A nanobody against a DNA alkylation repair enzyme from Actinomycetes

The site on this DNA alkylation repair enzyme posed a problem of mixed chemistry. Its largely helical surface set aromatic side chains among acidic and basic ones, so a binder had to cover nonpolar patches without stranding the neighbouring charges. Structures and outcomes alike were computed, with each effect on binding judged from a model's assessment of the interface and never measured.

Target sequence: MSVTGAGTAGEPRSALADEVMGRLTASYAAAADPARAAAARAYMKDVAPFLGIPTPERRVLSRAVLQGTPRPDEDDCTALALRCWRLPEREYHYFAVDYLRRHAGRLSSGFLPVARHLVRTVSWWDTVDLLAAHVVGGLVAADRGLAAEMDVWIADDDLWVVRTALLHQLRHKERTDTARLFAYCLRQSGHGDFFVRKAIGWCLREYAKTDPDAVRDFLERERGRFAPLSVREALKNITARHSGAGARRPAVPHAGPRPPRTV

Starting nanobody: QVQLVESGGGLVQPRGSLRLSCAASGFTFGIYYMSWYRQAPGKEREMVSTINFLSGSTNYSDSVKGRFTISRDNAKNTVYLHMNSLKPEDTAVYYCNADTMYSDPWGQGTQVTVSS

Computed backbone of the complex, before any changes:
């Protein structure tokens, strides 16, 4: 199914989504807190309005909303996610992402166009990163042929699609396609945007937990092509066993070598 | 943003146990990682353990693997380092660090001393 103009032709019917949306909107609206909403909206740079429900409370409400509901099929997941995304308040988008994360193993490769739509709609790091790591990454892990689609996404003009391609392997560990990981970082090494530069650093940092020597070797060859932010992030958690380059040495200027040693 | 306060340090005998806490306050929604680092006198600061808030995955340095456990509570405001089978070489100031989208603040540190 092609998802174009979300909430229009092509959205599947779902009795489950009808029921859940009724419970969800009633429950979340009752929990709204204007002062917390203002703070959350400001933190997310006004990308969307908020209800003001902190994540722990929101998840308690979500469990109650879903109590007794049957296991969804892919059409149910699609309908629910699209309906949540049409609501303005960000907590509904978080509900949809949590729901998709919970049921990611039930989604086929045919869900990728829906995931792309969600990534590109009311885009910010809070939804995009979860979609990348859990949904898109889960789809690619289950069907490695989707790596060809990630080769298209890394070249997209939408930075959030690019960031998704950079981050989709965050959970793949030993199953990481290292050649693609490094190629994607190089493909976007000249990008000026903070979120792309940060994603380059982050995906390398996470992979370094699995193979720190591969990341060190890559950066020894290529670090001159990357923004300092990307390199600093990539090396943040690499241990110092084989070189000093990977250690979190020097650190914060105010907490330089002296304070950490004496405190 | 985010402020971090460590607690739970102290003097402990070899093979003893200790639990460090790092309480996060401020806008904690955007935390991606929380980590424990340590720095012994005359040594470089080293990573001890990290937990990924996005995936739940944990990581440990080889020197503590099997002895230390990082965990967080359901509220996501506090991270723990459960330290077992402590050795004199674990003596250090232990720092909590959070990574958020815009900053990666540090705590002030808490001293752990394992008597020899």
């Amino acid at each position: 199914m092609s998802v174009t103009g979300a909430g229009t032709a092509g959205e599947p019917r779902s009795a489950l989504a009808d029921e859940v949306m009724g419970r969800l909107t009633a429950s979340y609206a009752a929990a709204a807190d204007p002062a917390r909403a203002a703070a959350a909206r400001a933190y997310m740079k006004d990308v969307a309005p908020f209800l003001g429900i902190p994540t722990p409370e929101r998840r308690v409400l979500s469990r109650a909303v879903l109590q007794g509901t049957p296991r969804p099929d892919e059409d149910d997941c699609t309908a629910l996610a699209l309906r949540c995304w049409r609501l303005p308040e960000r907590e509904y988008h978080y509900f949809a992402v949590d729901y998709l994360r919970r049921h990611a193993g039930r989604l086929s490769s045919g869900f990728l166009p829906v995931a792309r739509h969600l990534v590109r709609t009311v885009s910010w790091w809070d939804t995009v990163d979860l979609l990348a790591a859990h949904v898109v990454g889960g789809l690619v892990a289950a069907d490695r042929g989707l790596a060809a689609e990630m080769d298209v996404w890394i070249a997209d003009d939408d930075l959030w699609v690019v960031r998704t391609a950079l981050l989709h392997q965050l959970r793949h560990k030993e199953r990481t396609d290292t050649a693609r990981l490094f190629a994607y970082c190089l493909r976007q090494s000249g990008h000026g945007d903070f979120f792309v530069r940060k994603a380059i650093g982050w995906c390398l940092r996470e992979y370094a937990k699995t193979d720190p020597d591969a990341v060190r070797d890559f950066l020894e060859r290529e670090r001159g092509r990357f923004a300092p932010l990307s390199v600093r992030e990539a090396l943040k958690n690499i241990t110092a066993r084989h070189s000093g380059a990977g250690a979190r040495r020097p650190a914060v200027p105010h907490a330089g070598p002296r304070p950490p040693r004496t405190v | 943003q985010v402020q971090l306060v460590e607690s739970g340090g102290g003097l402990v005998q070899p093979r003893g146990s200790l639990r460090l806490s790092c309480a996060a306050s401020g806008f904690t929604f955007g935390i991606y990682y929380m980590s424990w680092y340590r720095q012994a006198p005359g040594k470089e600061r080293e990573m001890v353990s990290t937990i990924n808030f996005l995936s739940g995955s944990t990581n440990y340095s080889d020197s503590v693997k099997g002895r230390f456990t990082i965990s967080r509570d359901n509220a996501k405001n506090t991270v723990y380092l459960h330290m077992n089978s402590l050795k004199p070489e674990d003596t250090a100031v232990y720092y909590c660090n959070a990574d958020t989208m815009y900053s990666d603040p540090w705590g002030q540190g808490t001293q752990v001393t394992v008597s020899s």

Residues are numbered sequentially along each chain, without an antibody numbering scheme. Each round altered the reference, meaning the best design so far.

Round 1. Binder Ser57, in CDR2, lay at the fringe of target Lys173, Glu206 and Lys209 and was changed to Val. The variant came out far behind in the prediction, with no reliable pose. A branched, nonpolar group may have suited this charged pocket poorly, although such faint original contacts hardly explained so large a loss.

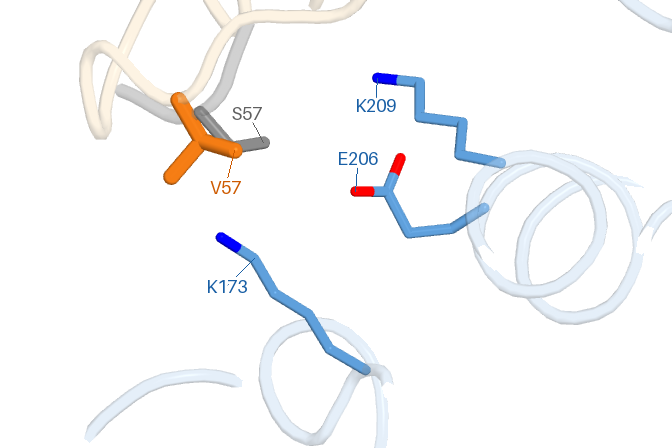
Ser57 to Val, overlaid on the reference pose, with the old side chain in gray, the new in orange, and target Lys173, Glu206 and Lys209 in blue. Each close-up shows one of several predicted models, with close polar atoms joined by dashes; some don't hold up in repeat predictions, and the text doesn't count them.

Round 2. The substitution Asn52 to Arg replaced a CDR2 residue that hydrogen-bonded to target Glu206. The prediction put it far behind, and the complex could not be modelled with confidence. Arginine can pair with glutamate, but it was probably too long for a space that asparagine already bridged.

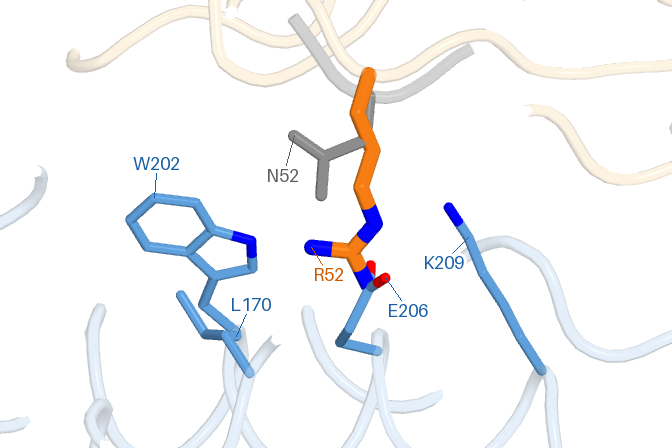
Asn52 to Arg, overlaid on the reference pose, with target Leu170, Trp202, Glu206 and Lys209.

Round 3. In CDR3, Tyr102 to Ser removed a ring that rested against target Tyr43 and Lys45 and a hydrogen bond to Trp125. This design came out behind in the prediction. The pose shifted and serine only grazed Tyr43, suggesting that the position needed tyrosine's reach.

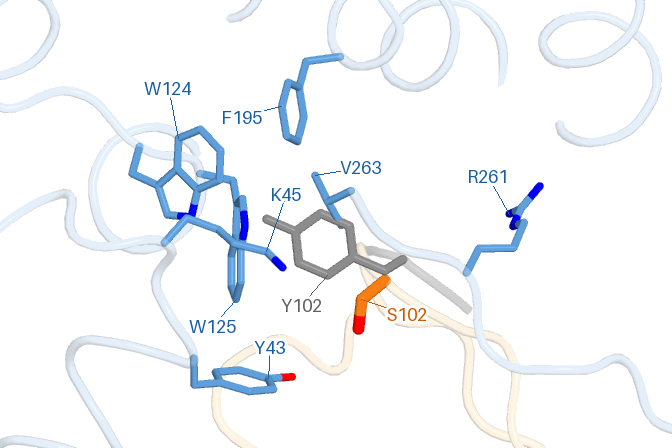
Tyr102 to Ser, with target Tyr43, Lys45, Trp124 and Trp125.

Round 4. Tyr32 of CDR1, which lay against target Trp125 and Trp202 and hydrogen-bonded to Asp129, became Phe. In the prediction, the variant fell behind. The ring still met both tryptophans, but the bond to Asp129 was gone, the pose moved, and binder Tyr102 lost its bond to Trp125. The hydroxyl thus seemed to help position the wider interface.

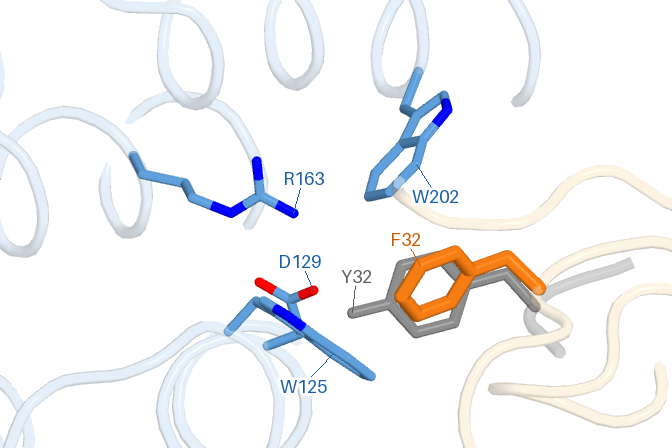
Tyr32 to Phe, with target Trp125, Asp129, Arg163 and Trp202.

Round 5. Asn52 to Arg, at the binder's hydrogen bond to Glu206, was combined with Asp99 to Asn. Asp99, in CDR3, formed salt bridges with target Arg205 and Lys236 while sitting near the like-charged Glu233. The pair came out far behind in the prediction and gave no dependable pose. Arg52 alone had done the same, so the cost of neutralizing Asp99 remained unknown.

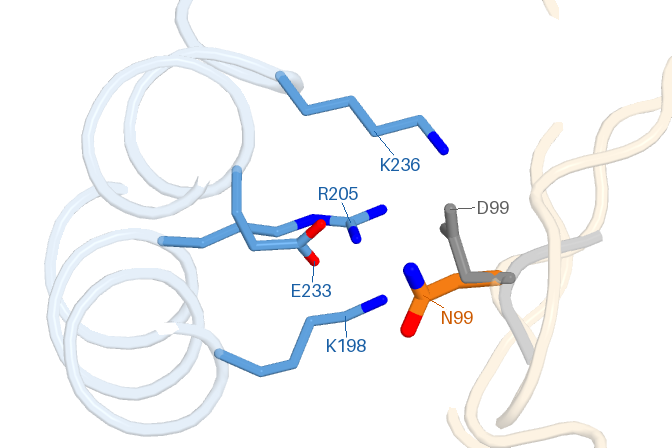
Asp99 to Asn, overlaid on the reference pose, with target Lys198, Arg205, Glu233 and Lys236.

Round 6. Tyr32 to Leu and Tyr33 to Ser changed adjacent CDR1 residues. The first contacted target Trp125, Trp202 and Asp129; the second lay against Trp202, Arg205 and Glu206, hydrogen-bonding to Trp202 and Glu206. The prediction left this variant far behind, its placement uncertain. Losing both rings plausibly emptied the centre of the interface, though the two effects could not be separated.

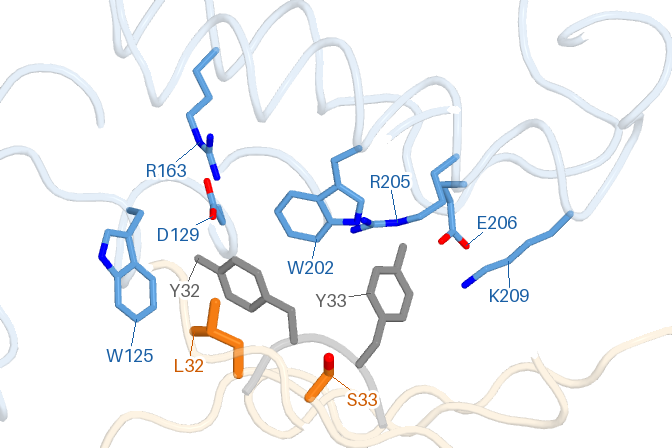
Tyr32 to Leu and Tyr33 to Ser, with target Trp125, Asp129, Trp202, Arg205 and Glu206.

Round 7. Phe29 to Met, at a CDR1 position touching target Met44, Tyr94 and Asp126, accompanied Asp99 to Trp, at the salt bridges to Arg205 and Lys236. Together they came out far behind in the prediction. No credible pose emerged. A bulky, neutral indole between two positive charges was a plausible cause, but neither substitution was isolated here.

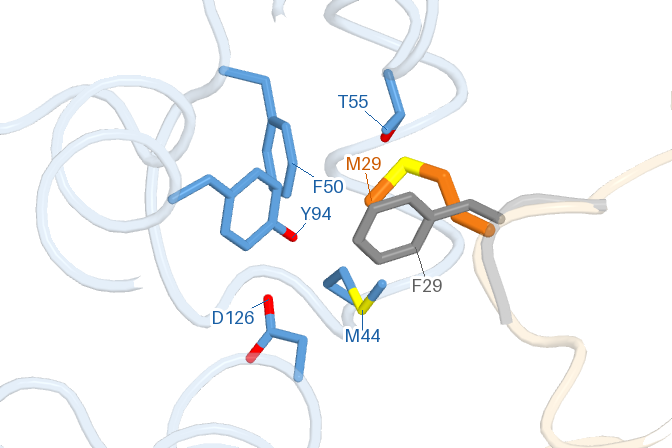
Phe29 to Met, overlaid on the reference pose, with target Met44, Tyr94 and Asp126.

Round 8. Asn97 to Asp placed a charge at a CDR3 position with no steady target contact. The design ended behind the reference in the prediction. Asp97 did form a salt bridge with target Lys236, but binder Asp104 now lay close to target Glu233. With Asp99 and Asp104 already paired to that lysine, another acid may have brought more repulsion than attraction.

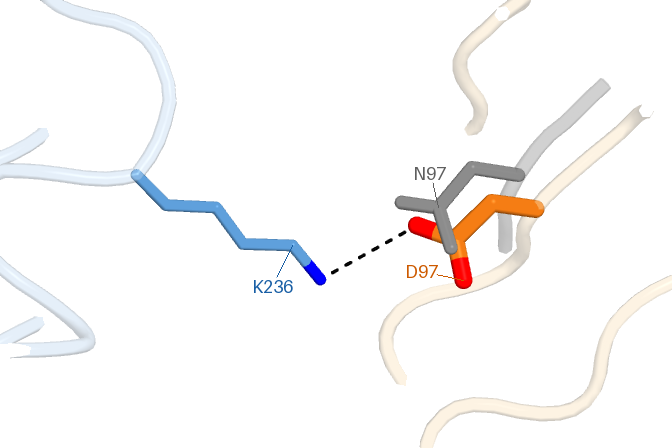
Asn97 to Asp, with target Lys236.

Round 9. Gly30, which only brushed target Tyr43 and Trp125 from CDR1, was changed to Pro. Far behind in the prediction, the variant had no well-defined pose. The sparse contacts offered no explanation, but proline's rigid backbone may have distorted the loop carrying the neighbouring aromatic residues.

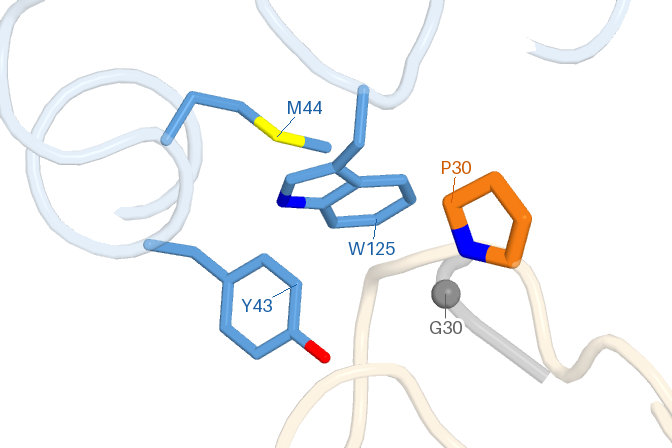
Gly30 to Pro, overlaid on the reference pose, with target Tyr43, Met44 and Trp125.

Round 10. Phe27 to Tyr and Tyr33 to Trp were made together in CDR1. Phe27 lay against target Ala40, Tyr43 and Met44, and Tyr33 against Trp202, Arg205 and Glu206. The variant came out far ahead in the prediction and became the reference. Tyr27 met Ala39 and Tyr43, while Trp33 covered Trp202 and Arg205 without tyrosine's hydrogen bonds. Binder Tyr32 also settled against Asp129, and binder Leu54 against Leu170. Larger aromatic side chains may have seated the binder better, but neither substitution could be credited alone.

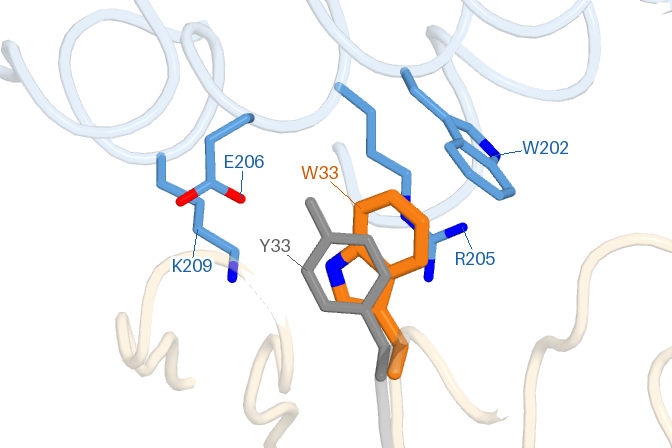
Tyr33 to Trp, with target Trp202, Arg205, Glu206 and Lys209.

Round 11. Phe29 to Met was tried alone, replacing a ring that now touched target Met44, Tyr94, Trp125 and Asp126. It came out about level in the prediction, and the reference was retained. In a shifted pose, methionine kept Met44 and Tyr94, so a flexible hydrophobic chain appeared sufficient. This pointed toward Trp99 as the difficulty in round 7, although the background had since changed.

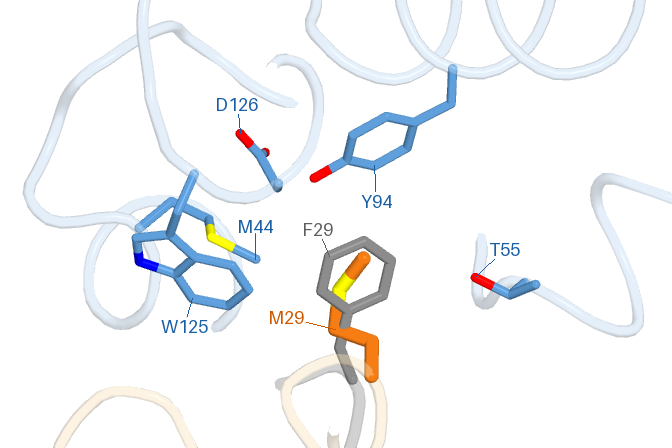
Phe29 to Met, with target Met44, Tyr94, Trp125 and Asp126.

Round 12. Ser55 to Thr added a methyl group to a CDR2 residue that hydrogen-bonded to target Glu206 and, through backbone, to Arg171. The prediction placed it ahead, and it was carried forward. Threonine kept the Glu206 bond and nestled against Leu170 and Arg171, although the backbone bond and binder Leu54's contact with Leu170 were lost. The methyl probably added nonpolar contact while the hydroxyl still served the acid.

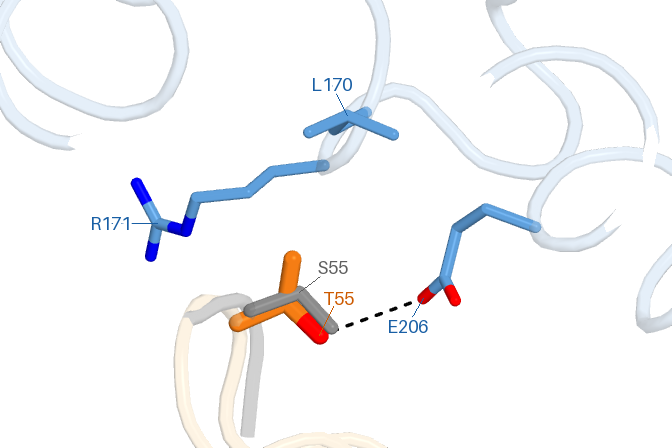
Ser55 to Thr, with target Leu170, Arg171 and Glu206.

Round 13. Asn59, resting on target Lys209 from CDR2, was changed to Phe. This variant came out ahead in the prediction and became the reference. The ring spanned Lys209 and Asn237; binder Thr50 also met Asn237, and binder Trp33 and Thr55 drew against Glu206. Closer packing apparently outweighed the loss of hydrogen bonds from binder Tyr37, Ser57 and Asn97 to Asn237, Lys209 and Lys236, respectively.

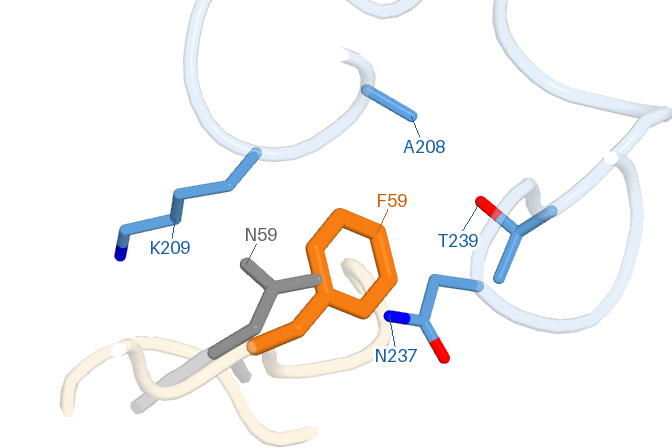
Asn59 to Phe, with target Ala208, Lys209, Asn237 and Thr239.

Round 14. Phe59 to Tyr, at the contact with target Lys209 and Asn237, was paired with Tyr102 to Trp. Tyr102 lay against Tyr43, Lys45 and Trp125 and hydrogen-bonded to Trp124 and Trp125. The combination came out behind in the prediction. Tyr59 kept only Lys209, and the packing gained in round 13 disappeared. Trp102 met Tyr43, Trp124, Phe194 and Phe195 but made neither hydrogen bond. Either change could have been responsible.

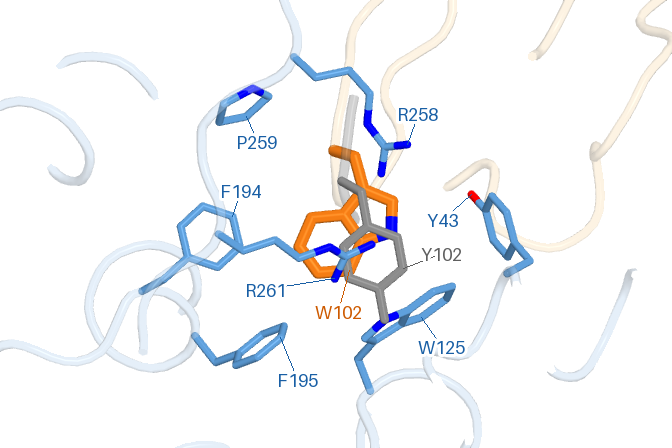
Tyr102 to Trp, with target Tyr43, Trp125, Phe194 and Phe195.

The best design was therefore that of round 13, carrying Tyr27, Trp33, Thr55 and Phe59. It came out far ahead of the start in the prediction, with a confidently modelled interface.

Final nanobody: QVQLVESGGGLVQPRGSLRLSCAASGYTFGIYWMSWYRQAPGKEREMVSTINFLTGSTFYSDSVKGRFTISRDNAKNTVYLHMNSLKPEDTAVYYCNADTMYSDPWGQGTQVTVSS

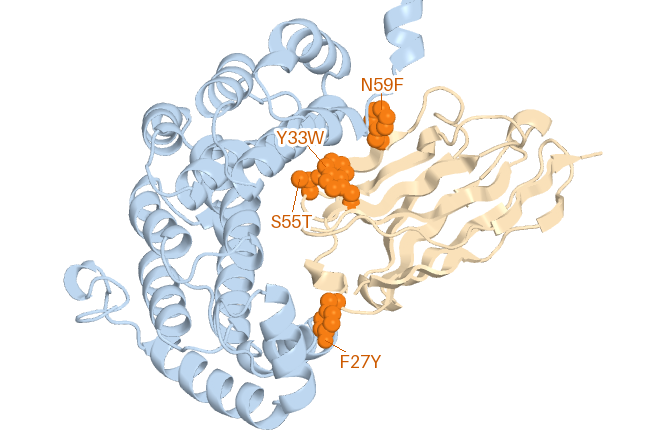
The final complex, with the target in pale blue, the binder in pale orange and the substituted side chains as orange spheres.

The predictions favored an aromatic interface held in place by specific polar bonds. On the binder, this meant Tyr32 reaching target Asp129 beside Trp125 and Trp202, Tyr102 meeting Tyr43 and Trp125, and the pairing of Tyr27 near Tyr43 with Trp33 over Arg205. Position 29 accepted Phe or Met against Met44. In CDR2, the preferred residues were compact and polar around target Glu206 (Asn52, Thr55 and Ser57), with Phe59 across Lys209 and Asn237. Binder Asp99 and Asp104 complemented the basic patch of Arg205 and Lys236, though neither was tested alone. The predictions argued against shrinking the central tyrosines, removing the hydroxyl at 32, or introducing Pro30, Arg52, Val57 or a further acid at 97.